Client: My target is a PIN domain-containing protein from Bacillota: MAAMRPFSSKTPYVFDNDCLASFLWVQRIDILKSLFGENILIPSVVKDEFKKLKRTRYGWVYQLLETEISNGIFQQCHLPAVGEIAEEFKRLINGTYGKIMGKGEAAVMAWVRYNGGTVASNNLSDVAMYCRKYSLDLISTDDILCKACHEGIISQNEGECIWAEMKRKRRVLPDYSFSEALHRFLTNAPK

My starting design is a 93-residue minibinder: SSRAFREAEREMRRVLAEAARDAERRARAAARGDEAAMDRIDDSFDRRYLRAYRRFERAAGRSSGRDERRFYRDQGDELINLFMLGLRLFRPD

Backbone model:
Amino acid sequence: MAAMRPFSSKTPYVFDNDCLASFLWVQRIDILKSLFGENILIPSVVKDEFKKLKRTRYGWVYQLLETEISNGIFQQCHLPAVGEIAEEFKRLINGTYGKIMGKGEAAVMAWVRYNGGTVASNNLSDVAMYCRKYSLDLISTDDILCKACHEGIISQNEGECIWAEMKRKRRVLPDYSFSEALHRFLTNAPK
Amino acid sequence: SSRAFREAEREMRRVLAEAARDAERRARAAARGDEAAMDRIDDSFDRRYLRAYRRFERAAGRSSGRDERRFYRDQGDELINLFMLGLRLFRPD
């Protein structure tokens, strides 16, 4: 009997730009609150990236993020200016590991490596390799939606609608349908 | 019109070409430990990106047809997606 894909219970859940954007763009922060409670951590570096949207048609995305931080649904963290986390962040953004990482991804990986928790990211190449190397737990947007469906927070039909809307909003998801993603999640099949 | 479409494609290619050049300049600055240069390159990229976005939005506002307006809005949306994933433009995969 196949076991379901493991879904990390290590708190906090620390989100990079793209994974967080997936839920902000479709206005389904409720899913994150239902799964994770107040254990959602947003590095200030990630928040600063969303601030760039203020002078675009998507200023409302930044406003939604600010509101959820103000309401305590999202917690903020700041990387220290010096020390191991700061040096690891610099190594990641400067390409010391062979590839230059995005600032949001680097902040999340450096934080979780030294503080614990779970990395939330859609980067199933570089971030996934880093997490494997340092035994860090990783979840992605598709994992979150599948887990929410398994927990009864959303129905399968609702998951299909959210998946289609995320794709229409140009969010990063697997090329297959939500139904296929859910099947793979429930059987622990590869992504 | 086909002229407007070709002009939009040229602008998008220009933005992406400049991002690639910025990635190379940034890598050289990183190799010499020049953090101030790296920050300046990142800021310059952000400004060009937002400037291109605003050009597409203005073009949409000047368009008389629904299809042309939607086309320009879609180009602006593509820049927003690249902007949110902007650091990934410098990475293979």

How does it sit?

Consultant: The structures and outcomes here are all computed, with binding judged from predicted interfaces rather than measured. The binder's third helix lays Ile80 and Met84 on a hydrophobic patch formed by target Trp25, Phe50, Leu53 and Tyr58. Around it, binder Asp42, Asp46, Glu57, Asp77 and Glu78 pair with target lysines and arginines. The first helix reaches target Ile93 and Asn94, and the tail lies near target Lys99, Ile100 and Glu105.

Client: Binder Phe83, in the third helix, rests against target Lys52. What does Phe83Leu do?

Consultant: The mutant ranks better and becomes the parent sequence. Leucine keeps the Lys52 contact, binder Met84 gains target Glu49, and binder Arg91 trades its salt bridge to target Glu105 for a hydrogen bond to the target's Ile100 backbone. The smaller side chain may let the helix settle more comfortably.

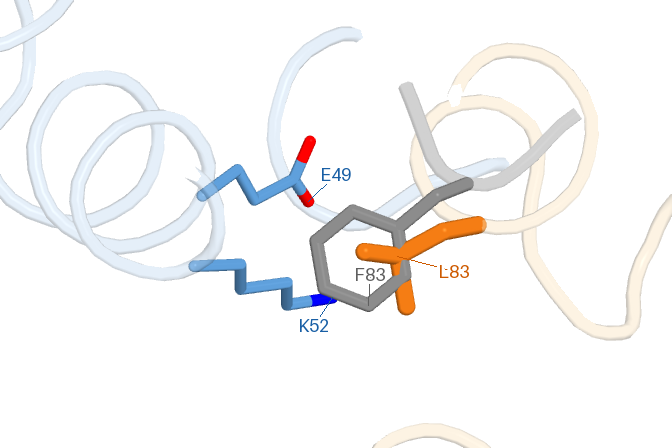
Phe83Leu near target Glu49 and Lys52, with the old side chain gray, the new one orange and target residues blue. Only one of the repeated predictions is pictured each time, with dashes for its possible hydrogen bonds; some don't hold up in repeat predictions, and the text doesn't count them.

Client: And Met38Glu with Tyr53Gln, in the second helix? Met38 touches target Asn94, while Tyr53 lies on target Thr56 and hydrogen-bonds to the target's Arg57 backbone.

Consultant: Predicted binding is far weaker, and the binder has no reliable placement. Losing the tyrosine's packing could be responsible, but the two mutations cannot be separated.

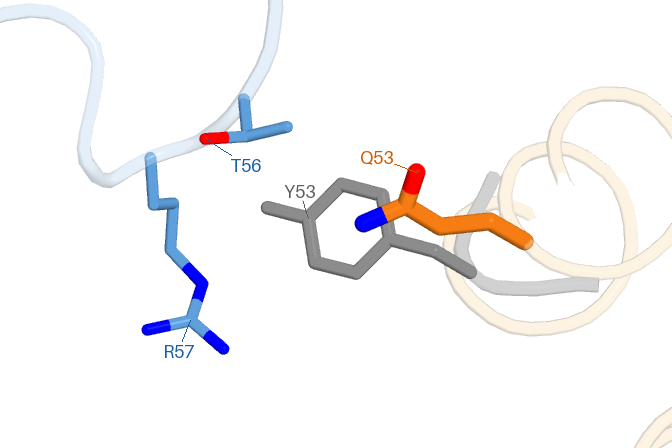
Tyr53Gln, overlaid on the parent's pose, beside target Thr56 and Arg57.

Client: What about Arg73His? This third-helix arginine leans on target Arg57 and hydrogen-bonds to it through its own backbone, bringing two positive charges together.

Consultant: It ranks about the same and is not kept. Histidine preserves both contacts without the like-charge pairing, suggesting that the repulsion costs little.

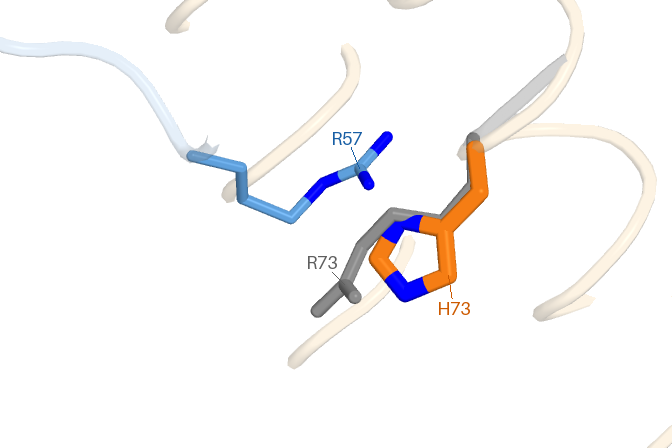
Arg73His beside target Arg57.

Client: Binder Met84 nestles against target Glu49, Phe50 and Leu53. How does Met84Arg fare?

Consultant: It underperforms badly in silico, with no dependable pose. Although Glu49 is nearby, the site is largely hydrophobic and probably penalizes a buried charge.

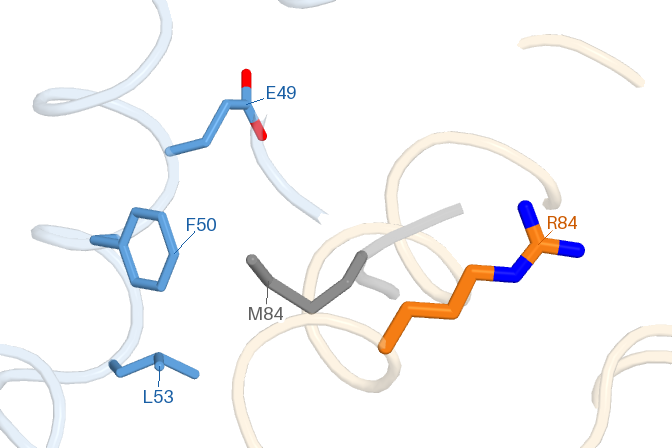
Met84Arg with target Glu49, Phe50 and Leu53.

Client: Binder Glu78, in the third helix, forms a salt bridge with target Arg170. What happens with Glu78Asp?

Consultant: The ranking is essentially unchanged, and the parent sequence keeps glutamate. Aspartate still makes the bridge, so the shorter acid seems adequate in this background.

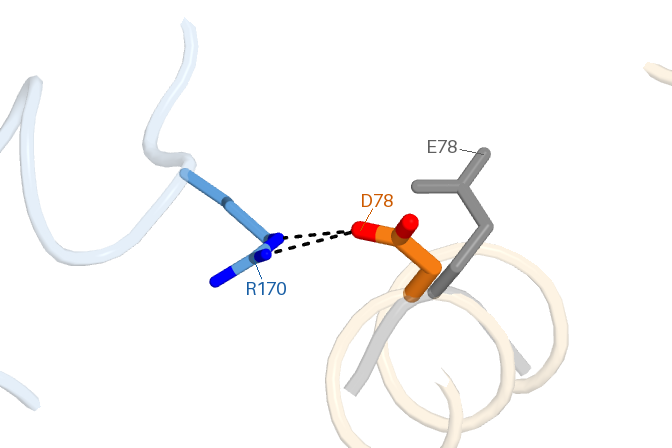
Glu78Asp beside target Arg170.

Client: Consider Asn81Ala with Met84Ala. Asn81 touches target Arg170 and hydrogen-bonds to target Arg171, a helical turn from where Met84 meets target Glu49, Phe50 and Leu53.

Consultant: This mutant ranks far worse. Ala81 has no lasting contact, Ala84 only grazes target Asn17, and binder Arg91 loses its links to target Ile100 and Asp126. Alanines are probably too short to fill these sites, though the share of each is unknown.

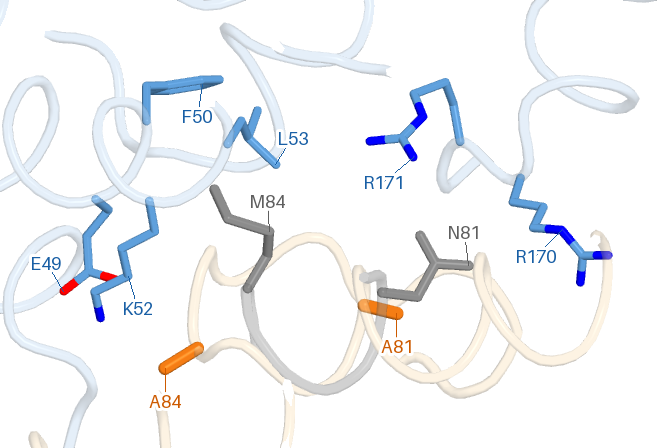
Asn81Ala and Met84Ala with target Glu49, Phe50, Leu53, Arg170 and Arg171.

Client: What of Leu50Ala with Tyr53Arg? In the second helix, Leu50 just brushes target Lys52 and Thr56, while Tyr53 engages target Thr56 and Arg57.

Consultant: Predicted binding is much weaker, and no trustworthy pose emerges. The new arginine might repel target Arg57, or alanine might loosen the binder's packing, but neither effect is isolated.

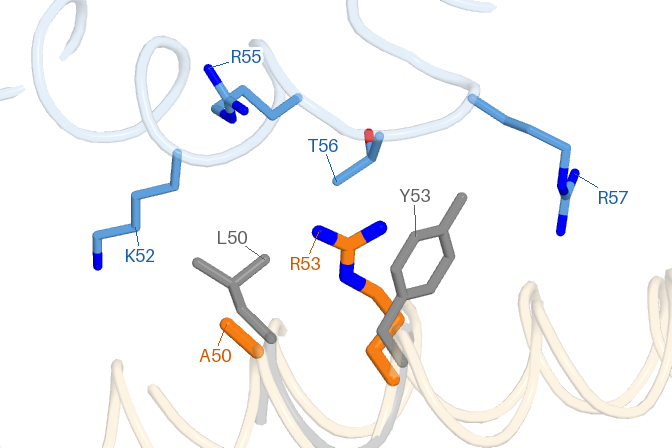
Leu50Ala and Tyr53Arg, overlaid on the parent's pose, near target Lys52, Arg55, Thr56 and Arg57.

Client: Binder Glu35, in the second helix, touches target Lys90. Does Glu35Phe change anything?

Consultant: It ranks level with the parent sequence and is not adopted. The ring reaches target Ile93 and Asn94 as well as Lys90, so extra contact alone need not improve a design.

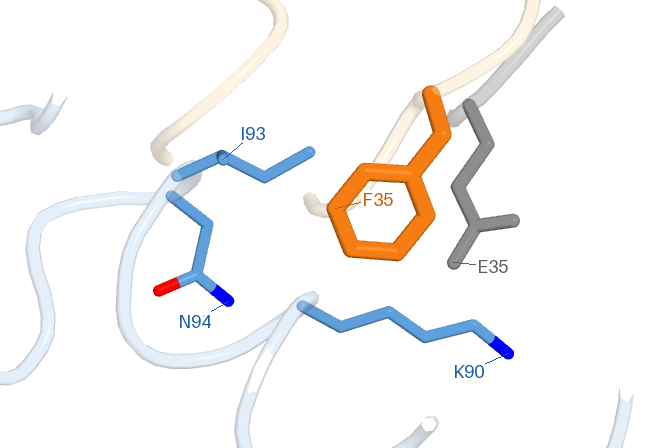
Glu35Phe with target Lys90, Ile93 and Asn94.

Client: And Ala30Asp, where the first helix meets target Asn94?

Consultant: That ranks worse. Aspartate still touches Asn94, so the contacts offer no clear explanation. Perhaps its charge is partly shielded from water without gaining a partner.

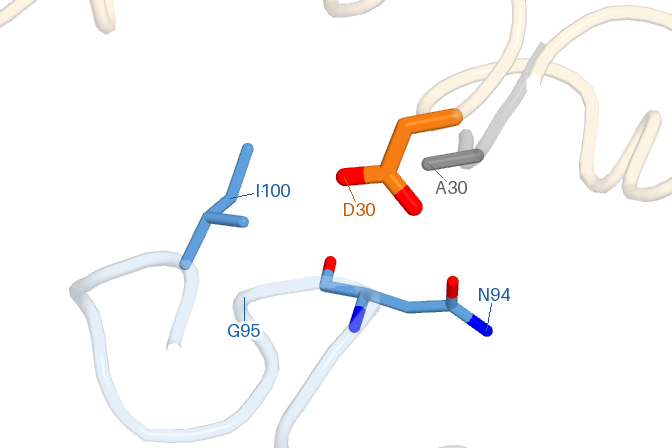
Ala30Asp near target Asn94, Gly95 and Ile100.

Client: Binder Ile80 sits among target Trp25, Leu53, Thr56 and Tyr58. What does Ile80Phe give?

Consultant: It underperforms by a wide margin in silico, and its placement is uncertain. Phenylalanine is hydrophobic too, so the likely problem is a ring too bulky for the space.

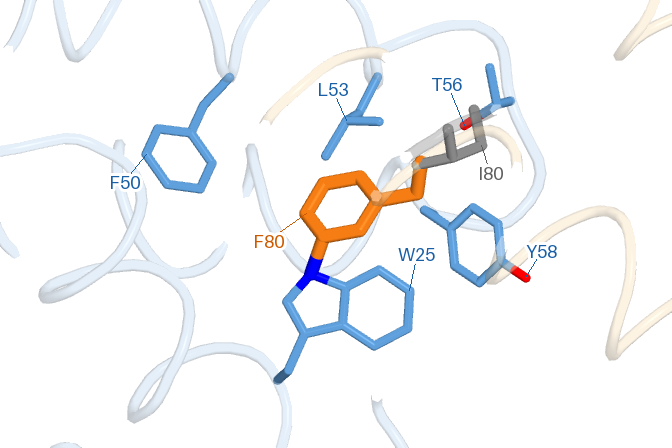
Ile80Phe among target Trp25, Phe50, Leu53, Thr56 and Tyr58.

Client: How about Ile80Tyr at that same site, together with Asp42Tyr? Asp42, in the second helix, forms a salt bridge with target Lys103.

Consultant: The pair ranks far worse, without a convincing pose. That fits a poor tolerance for aromatic rings at binder position 80, although removing the salt bridge may contribute.

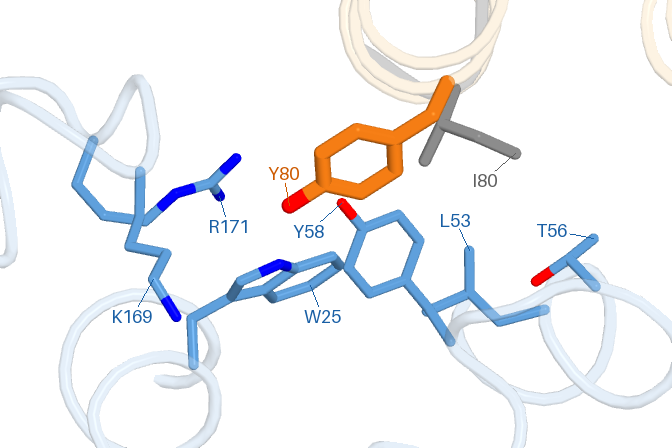
Ile80Tyr, overlaid on the parent's pose, near target Trp25, Leu53, Thr56 and Tyr58.

Client: What about Tyr53Glu with Asn81Gln? The tyrosine contacts target Thr56 and Arg57, and the asparagine contacts target Arg170 and Arg171.

Consultant: Modelled binding is far weaker, leaving no reliable contacts to inspect. Glutamate lacks the ring and glutamine may place its amide too far out, so either could be at fault.

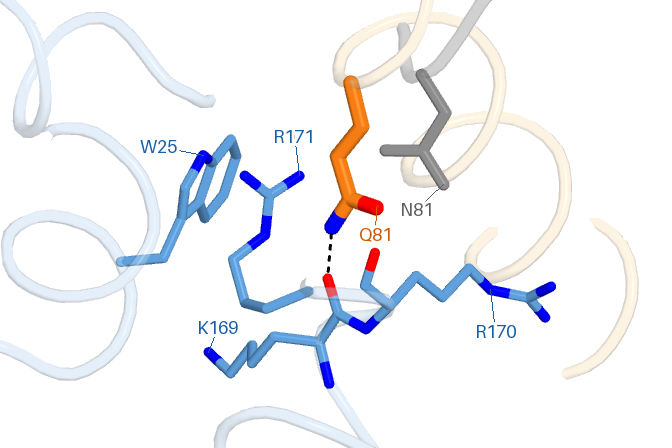
Asn81Gln near target Trp25, Lys169, Arg170 and Arg171.

Client: In the binder's tail, Arg88 pairs with target Glu105, and Asp93 with target Lys99. What follows from Arg88Asn with Asp93Asn?

Consultant: The ranking hardly moves, and the parent sequence stays. Neither asparagine holds a steady contact, and binder Arg91 loses its links to target Ile100 and Asp126. These tail interactions apparently contribute little.

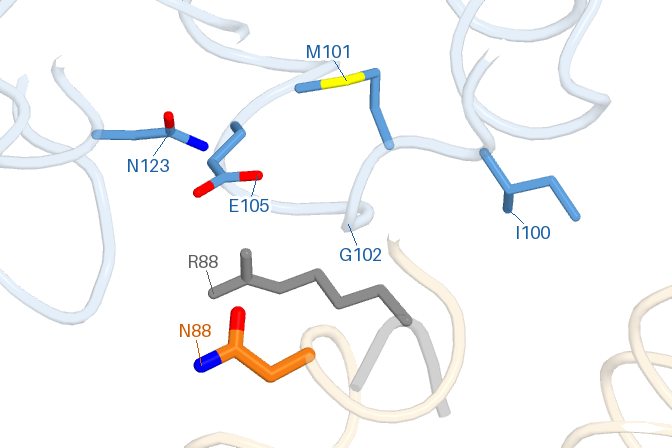
Arg88Asn near target Ile100, Met101 and Glu105.

Client: And Ala31Tyr with Arg73His? Ala31, in the first helix, has no stable target contact, while Arg73 lies against target Arg57.

Consultant: This mutant outperforms the parent sequence in silico, and both mutations carry forward. Tyr31 rests on target Gly95 and Ile100 and hydrogen-bonds to the target's Gly98 backbone, while His73 keeps the Arg57 contacts. Binder Arg88 gains packing against target Ile100 and Met101, though binder Ala30, Met84 and Arg91 lose contacts with target Asn94, Glu49 and Ile100, respectively. Since Arg73His alone is neutral, the tyrosine probably supplies the gain by reaching a loop that alanine cannot.

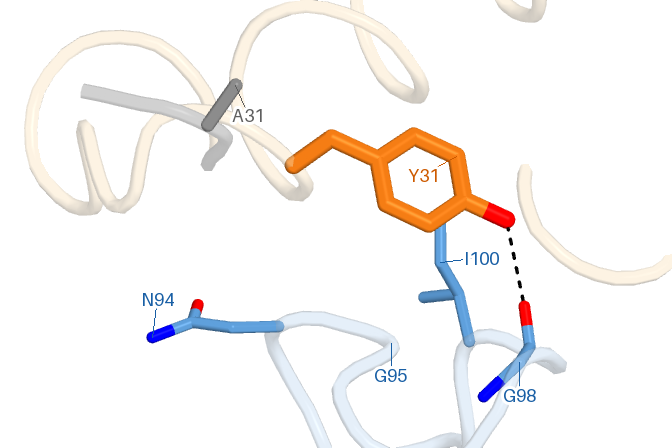
Ala31Tyr with target Asn94, Gly95, Gly98 and Ile100.

Client: On this new parent sequence, binder Glu78 still pairs with target Arg170. How does Glu78Asp do here?

Consultant: Here it ranks worse. The bridge persists, and binder Ala30 and Met84 regain target Asn94 and Glu49, so the contacts do not explain the drop. A mutation that is neutral in one background may not be in another.

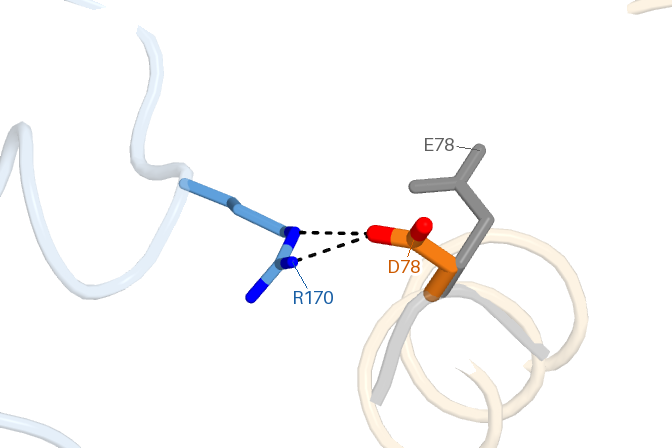
Glu78Asp next to target Arg170.

Client: What about Tyr53Asp with Asp93Asn? Tyr53 contacts target Thr56 and Arg57, while Asp93 now has no steady partner on the target.

Consultant: Predicted binding is weaker. Asp53 forms a salt bridge with target Arg57, and Asn93 touches target Lys99. Arg57 also gains binder Tyr72 but loses binder Glu57 and its hydrogen bond to binder His73. The new bridge may not repay that rearrangement and the missing ring, though the tail mutation could also matter.

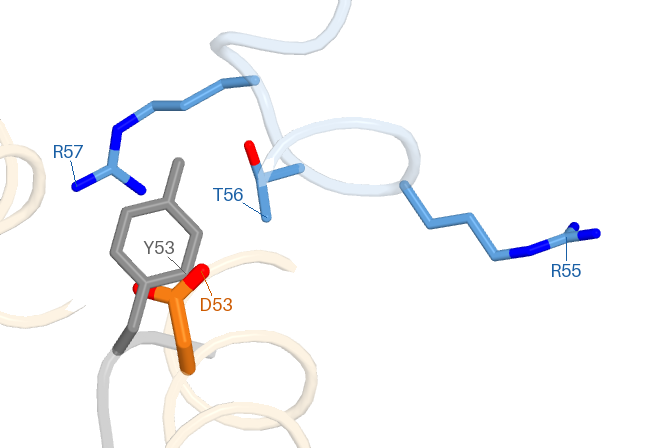
Tyr53Asp near target Arg55, Thr56 and Arg57.

Client: And Met12Leu with Glu78Asp? Met12, in the first helix, makes no consistent target contact, and Glu78 bridges to target Arg170.

Consultant: It ranks far worse and cannot be placed with confidence. Glu78Asp already hurts this parent sequence, and leucine might add to that by disturbing the binder's own packing, but no contact shows this.

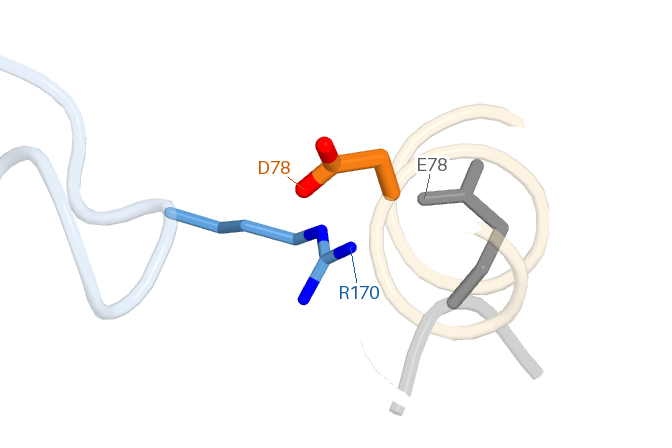
Glu78Asp, overlaid on the parent's pose, beside target Arg170.

Client: Which design comes out best overall?

Consultant: The one carrying Ala31Tyr, Arg73His and Phe83Leu, which ranks far better than the start and has a confidently predicted interface: SSRAFREAEREMRRVLAEAARDAERRARAAYRGDEAAMDRIDDSFDRRYLRAYRRFERAAGRSSGRDERRFYHDQGDELINLLMLGLRLFRPD

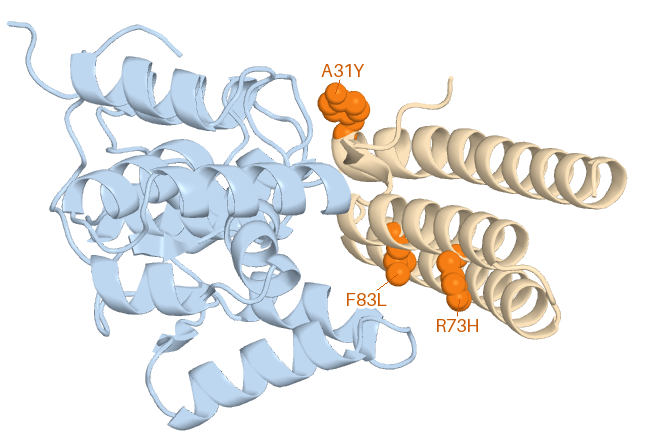
The final complex, with the target pale blue, the binder pale orange and side chains that differ from the start as orange spheres.

Client: So what does this target want from a binder?

Consultant: The predictions favor a hydrophobic center of the proper shape, with binder Ile80 against target Thr56 and Tyr58, Met84 against target Phe50 and Leu53, and Leu83 against target Lys52. They also favor tyrosines that both pack and hydrogen-bond to the target's backbone: binder Tyr31 at the Gly95 to Ile100 loop, and Tyr53 at Thr56 and Arg57. Binder Asn81 adds a hydrogen bond to target Arg171, although the evidence for it and for Tyr53 comes only from paired mutations. Around these, the best design keeps acids facing target Lys52, Arg57, Lys103 and Arg170, with glutamate the safer choice at binder position 78.

On the binder, the predictions argue against an aromatic ring at 80, arginine at 84, aspartate at 30, and trimming 81 and 84 together to alanine. Positions 35 and 73 and the tail appear more forgiving.